Fitting a minibinder to a cyclic phosphodiesterase from Linum tenue

The surface that this binder covered on the Linum tenue cyclic phosphodiesterase combined strand edges, nonpolar side chains from neighbouring helices, and a patch of histidine, threonine and tyrosine. The 67-residue minibinder lay across it with two helices, connecting loops and one long strand. All structures and outcomes here came from computer prediction, and none was tested in the laboratory.

Target sequence: MDGAAAAADEKKKHAYSLWGVPPKDVTIRLKKLIDGLRSEFGGPEFQPHVTVVGAVHLTEQDALSRFNSACEGLKPYAAAVDRVAQRVLLLRPAAEVVEASSHCGGHFGYKRSTPYMPHLSLLYI

Starting binder sequence: SKFQLAPMEPEKLDEEIQEMLAKGELDKIPLINKDEILKEVNSILGDGGDITIKPELPKISFSEENQ

Co-folded model of the target and the binder:
């Protein structure tokens, strides 16, 4: 009998994603570039990021537990920019980059239906 | 612009982009001055052009509740 377990069963689920983010100074400068493109071409405002695990629906407690678990086996890693492809920085899917996404996805119960295409969006339209 | 009263959720946009890239079906509206944008990105990142990735768990803003 555990009242906390019953309360956890009643907690609402939220949508979470796992994002890769660059260091703060790089993020600020990339945001300025993104905002300039948005000013010129339109579209919604957003923060620079690379999706590592797509959206999952979990309680906050579950999301934090899985996040902490995934991070124990993961260090910051480098992703080379291959090219600007239309509206994204297309990143090279080197083994380390793909394996980091697969590692994290396993911890979140997330499975892509298509091969991982790592990218940082510059403009949504 | 009335089309921006209910902005798209980043998560859905990112998933659509991932699928379009994997299928080679990305929108054909190219950025003007692709070389200039790449130069600016390289200036931001420094020589080598690598992005250091640190995983973070953002709460996705379009829906924080199971509906």
């Amino acid at each position: 009998m555990d009242g906390a377990a019953a309360a956890a069963d009643e907690k609402k689920k939220h949508a979470y994603s796992l994002w890769g983010v660059p260091p703060k100074d790089v993020t600020i400068r990339l945001k300025k570039l993104i905002d300039g493109l948005r000013s010129e071409f339109g579209g919604p405002e957003f923060q620079p990021h690379v999706t590592v695990v797509g959206a999952v629906h979990l309680t906050e407690q579950d999301a934090l537990s899985r996040f902490n678990s995934a991070c124990e086996g993961l260090k910051p890693y480098a992703a080379a920019v291959d090219r600007v492809a239309q509206r994204v920085l297309l990143l090279r899917p080197a083994a380390e980059v793909v394996e980091a996404s697969s590692h994290c996805g396993g911890h979140f119960g997330y499975k892509r239906s298509t091969p991982y295409m790592p990218h940082l969006s510059l403009l949504y339209i | 612009s009335k089309f921006q009263l209910a902005p798209m959720e980043p998560e859905k946009l990112d998933e659509e982009i991932q699928e379009m890239l994997a299928k080679g079906e990305l929108d054909k509206i190219p950025l003007i001055n692709k070389d200039e944008i790449l130069k600016e990105v390289n200036s931001i990142l420094g020589d080598g052009g690598d992005i250091t990735i640190k995983p973070e768990l953002p709460k996705i803003s379009f829906s924080e509740e199971n509906q």

Each candidate carried two swaps in the binder and was compared with the reference, meaning the best design up to that point. The starting design was the first reference.

The first candidate combined K28E with I51V, and it matched the reference in silico. At the start of the binder's strand, valine lost isoleucine's contact with target V81 but kept the packing against target P22 and the backbone hydrogen bond to target A79. Loop position 28 gave up only a glancing contact. Neither swap was kept.

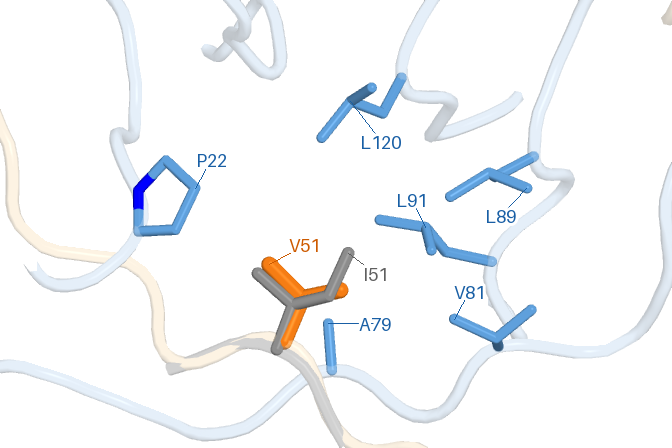
I51V near target P22, A79 and V81, with the old side chain gray, the new one orange and target residues blue. These views use one predicted model apiece and draw its polar contacts as dashes; some don't hold up in repeat predictions, and the text doesn't count them.

E56T with I60F also came out level. Threonine preserved the strand's backbone bond to target W19, though it no longer reached target V21. Just beyond the strand, phenylalanine leaned on that same tryptophan and abandoned isoleucine's contacts with target A15, Y16 and S17. The reference stayed.

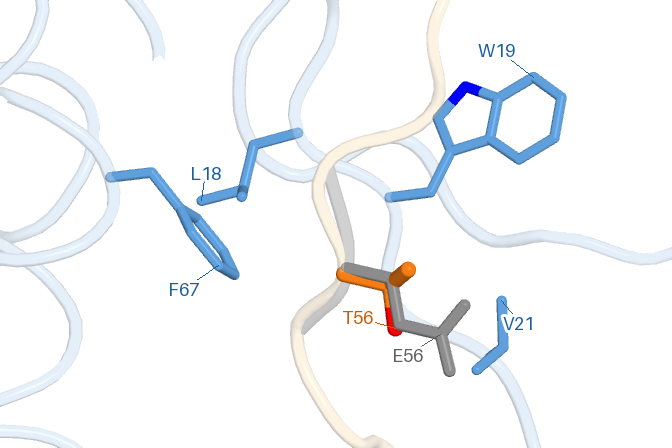
E56T beside target W19 and V21.

Swapping in Q4Y and I53M made no appreciable difference. Methionine took over isoleucine's place in the strand, against target G20, V50 and Y77, with the backbone pairing intact. Loop position 4 had no lasting contact before or after, and both swaps were dropped.

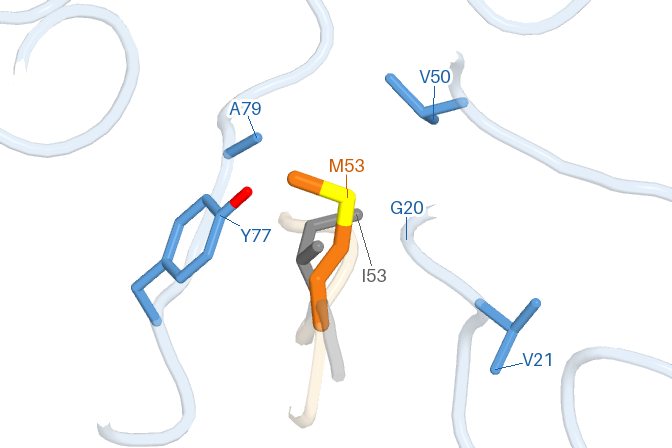
I53M among target G20, V50 and Y77.

The candidate with I44E and F62M underperformed in silico and was discarded. In the reference, I44 on the second helix rested against target V26, R29 and L30, while F62 in the tail touched target A15. The candidate could not be placed reliably. Putting a charge into a largely nonpolar contact was a plausible cause, although the swaps were not tested separately.

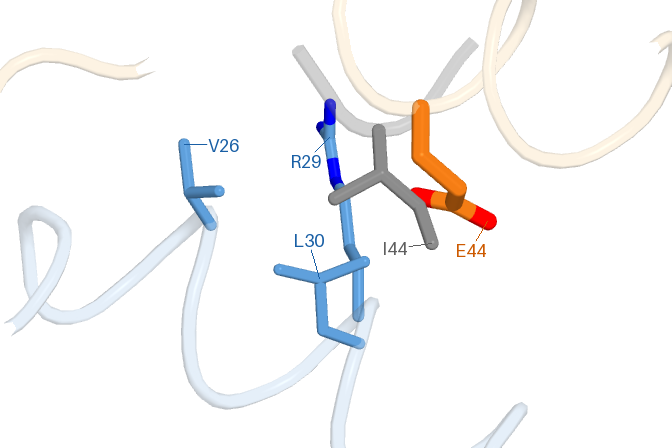
I44E with target V26, R29 and L30.

P10R and D14T, both in the first helix, likewise underperformed and were set aside. Binder D14 had hydrogen-bonded to target H49, T51 and Y124, whereas P10 only grazed the surface. No dependable binding arrangement emerged. Threonine probably could not replace the carboxylate among those polar partners, but the arginine may have contributed.

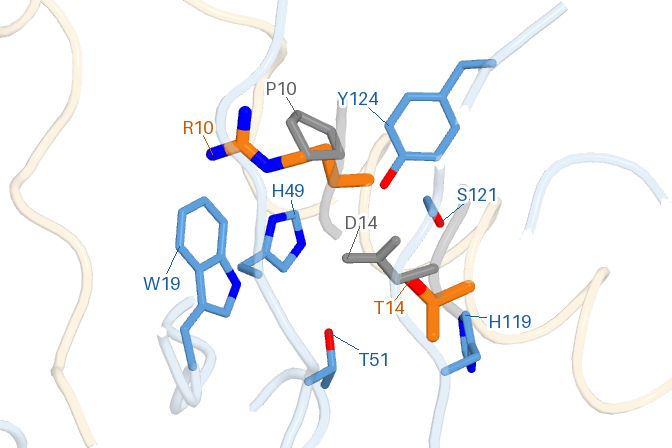
D14T and P10R near target W19, H49, T51 and Y124.

With L21A and N66G, the design performed about like the reference, which remained. Alanine in the first helix kept contact with target M117 but lost target L90 and H119. New hydrogen bonds from binder E11 and E15 to target S17 and Y110, respectively, may have compensated. Position 66 in the tail stayed unengaged.

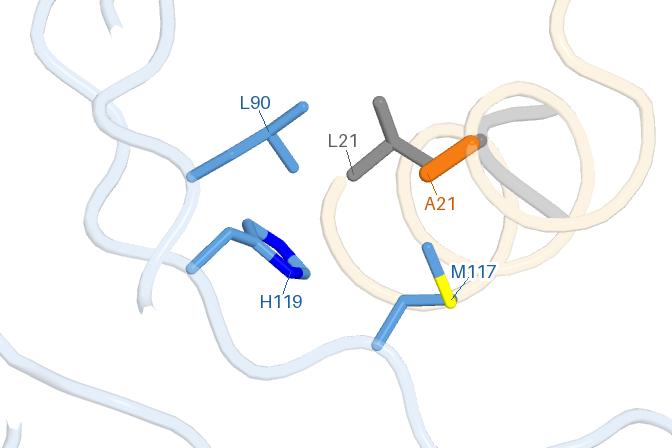
L21A facing target L90, M117 and H119.

Next came I32V with I51A, which underperformed in silico and was not kept. Binder I32, in a loop, had lain against target F41, and I51 against target P22 and V81. The new complex was too uncertain to read. Since valine had been tolerated at 51, alanine may have removed too much nonpolar bulk, though shortening position 32 could also have mattered.

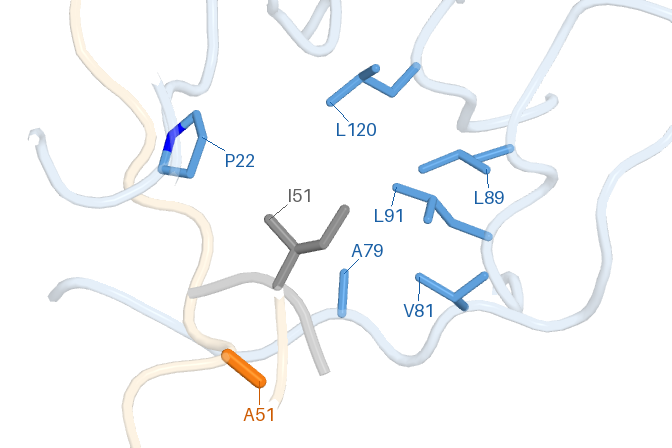
I51A, laid onto the reference's pose, near target P22, A79 and V81.

T52V and I60T together tied with the reference and left it in place. Valine, similar in shape to threonine, maintained the strand's contact with target P23. Threonine at 60 lost steady contact altogether, which suggested that this design depended little on that position.

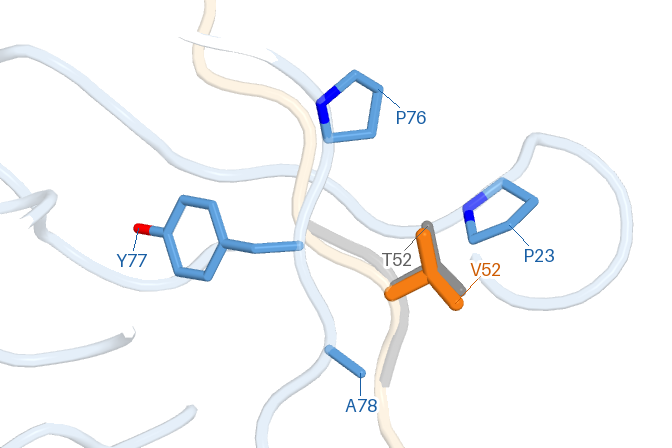
T52V beside target P23 and P76.

Pairing D50E with K54L brought no real change either, and neither was adopted. Leucine retained the strand's backbone bond to target V21 and added packing against target P23 and P76. Glutamate, just before the strand, held target A80 but lost target A78. Added contact did not automatically make a better design.

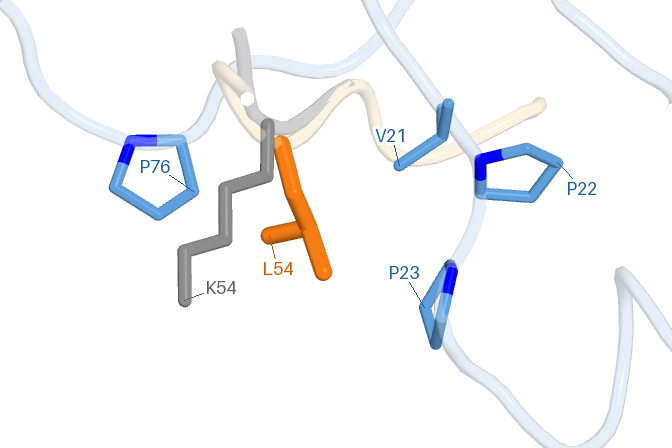
K54L with target V21, P23 and P76.

The candidate carrying L13Q and K54G ran even with the reference. Glutamine in the first helix stayed against target Y124 and hydrogen-bonded to the backbone of target I125, while glycine lost the strand's bond to target V21. The binder also shifted, trading contacts elsewhere, so the individual effects were obscured. The reference stood.

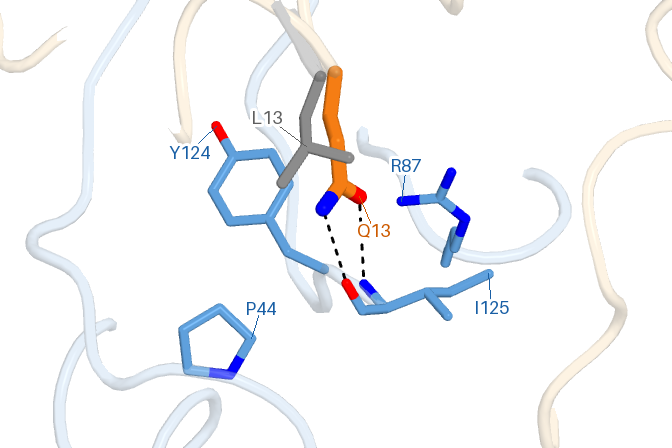
L13Q near target Y124 and I125.

D50T with I60L was another draw, so the starting design continued as the reference. Threonine kept target A80 and released target A78, as glutamate had. Leucine touched target A15 and Y16 without isoleucine's backbone bond. Both positions flanking the strand appeared permissive.

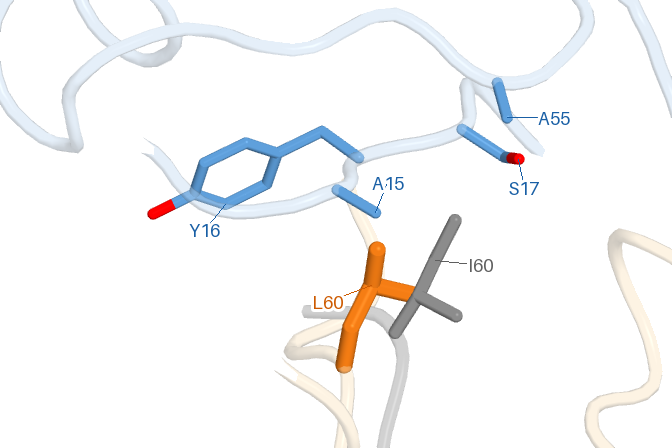
I60L beside target A15, Y16 and S17.

I29E with P55L outperformed the reference in silico by a large margin. In the middle of the strand, proline had touched target L74, whereas leucine reached target L18, V52 and C71. A longer nonpolar side chain plausibly filled this hydrophobic pocket better, and leucine also suits a strand better than proline does. Loop position 29 went from glancing contacts to a hydrogen bond between its backbone and target Q86. Binder L26 gained a backbone bond to that glutamine too, and binder L21 picked up target V88. The credit could not be divided, and both swaps entered the new reference.

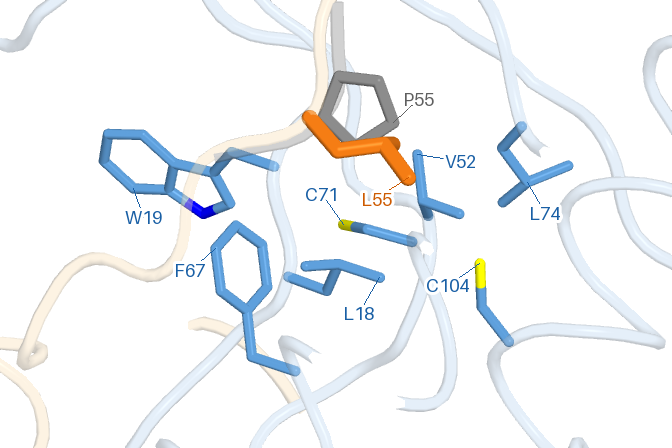
P55L among target L18, V52, C71 and L74.

On that background, the strand swaps K54R and P58Q outperformed the reference and were carried forward. Arginine kept the backbone bond to target V21 and now packed against it as well. Glutamine preserved the backbone bond to target S17 and the contact with target W19, but lost the packing on the serine. Removing another proline may have eased the strand's geometry. Binder Q18 and A22 also regained contacts with target T114 that the previous step had cost.

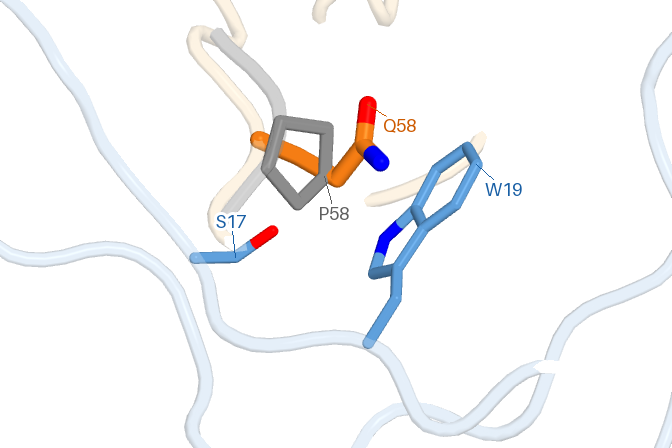
P58Q with target S17 and W19.

Adding P10I and I53L gave a candidate that outperformed in silico and became the reference. Leucine retained the strand's contacts with target G20, V50 and Y77 and added target V21. Methionine had not made that contact earlier, so side-chain shape may have mattered. Isoleucine at 10 only brushed the target, but binder F3 and L5 settled against target P44, and binder E11 hydrogen-bonded to target T51. Either swap could have been responsible.

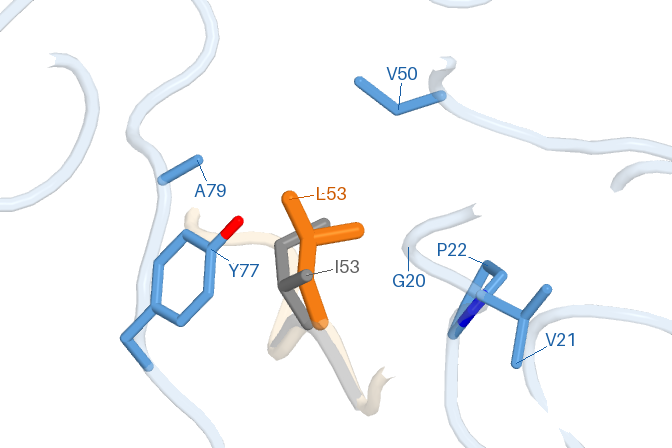
I53L among target G20, V21, V50 and Y77.

M8I and D27E outperformed that reference in turn, and both were retained. Aspartate at loop position 27 had by then formed a salt bridge with target R83. Glutamate, one methylene longer, kept the bridge and also lay against target R83 and A85, perhaps a more comfortable reach. In the first helix, position 8 exchanged packing on target A55 for a faint touch on target A15, which offered no obvious explanation for the gain.

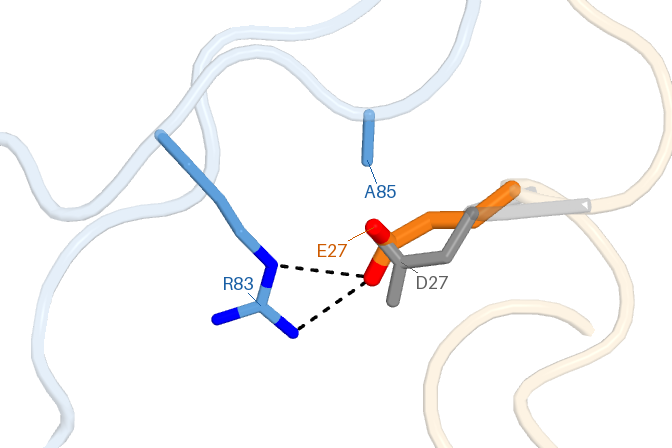
D27E beside target R83 and A85.

The neighbouring first-helix swaps L21I and A22Q underperformed in silico and were rejected. Isoleucine kept target L90, M117 and H119 but lost target V88, while glutamine added target M117 to its contact with target T114. Binder E27 and I37 also lost packing. Alanine at 21 had been tolerated in the starting design, so lost contact alone was a doubtful explanation. Isoleucine's branching near the helix backbone, or the extra bulk at 22, may have disturbed the fit.

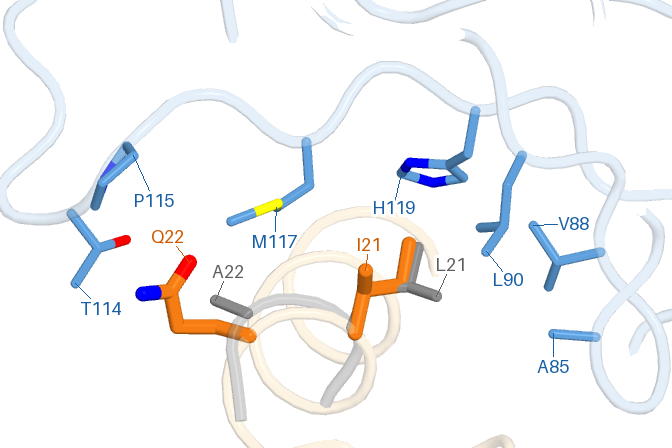
L21I and A22Q near target V88, L90, T114, M117 and H119.

K2Q with K59Q performed on a par with the reference and did not replace it. Near the binder's amino terminus, a salt bridge to target E45 became a hydrogen bond. At the strand's end, glutamine stayed against target H14 and Y16 and hydrogen-bonded to the histidine, while binder S61 lost its bond to target A15. These changes may have cancelled out.

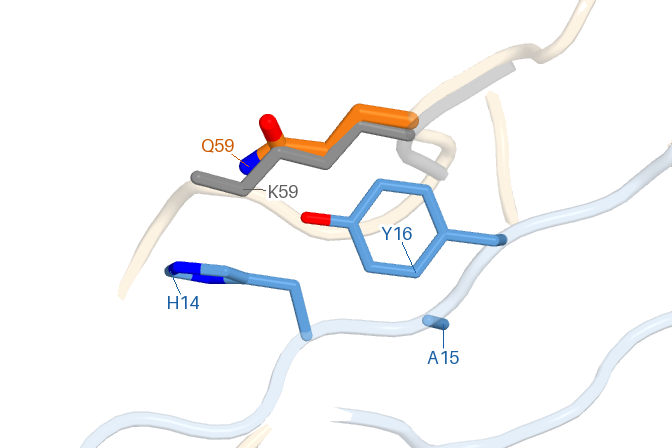
K59Q with target H14, A15 and Y16.

The best design was therefore the one carrying M8I, P10I, D27E, I29E, I53L, K54R, P55L and P58Q. It far outperformed the start in silico, and its interface was predicted with confidence.

Final binder sequence: SKFQLAPIEIEKLDEEIQEMLAKGELEKEPLINKDEILKEVNSILGDGGDITLRLELQKISFSEENQ

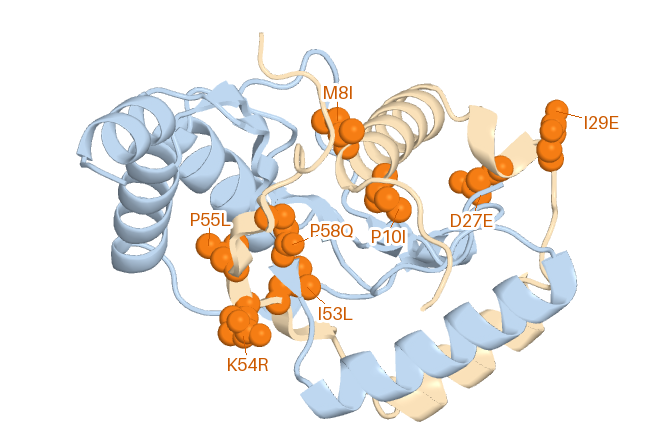
The whole final complex, with the target pale blue, the binder pale orange and side chains that differ from the start as orange spheres.

Taken together, the predictions favored a binder strand whose backbone paired with target S17, W19, V21, Y77 and A79, with nonpolar side chains at alternating binder positions 51, 53, 55 and 57. Leucine at 55 belonged to the largest gain, and both strand prolines were replaced in improving pairs. On the first helix, the favored design held D14 among target H49, T51 and Y124, with Q18 supplying further hydrogen bonds and I17 and L21 providing nonpolar packing. The following loop offered a glutamate at 27 to target R83 and a backbone bond to target Q86, while binder I32, I37, V41 and I44 covered largely hydrophobic surface.

Binder positions 50, 52, 54 and 60 tolerated variety. The changes to avoid, each seen only as part of a pair, were chiefly a charge at 44, loss of the aspartate at 14, a side chain as small as alanine at 51, and isoleucine at 21 alongside glutamine at 22.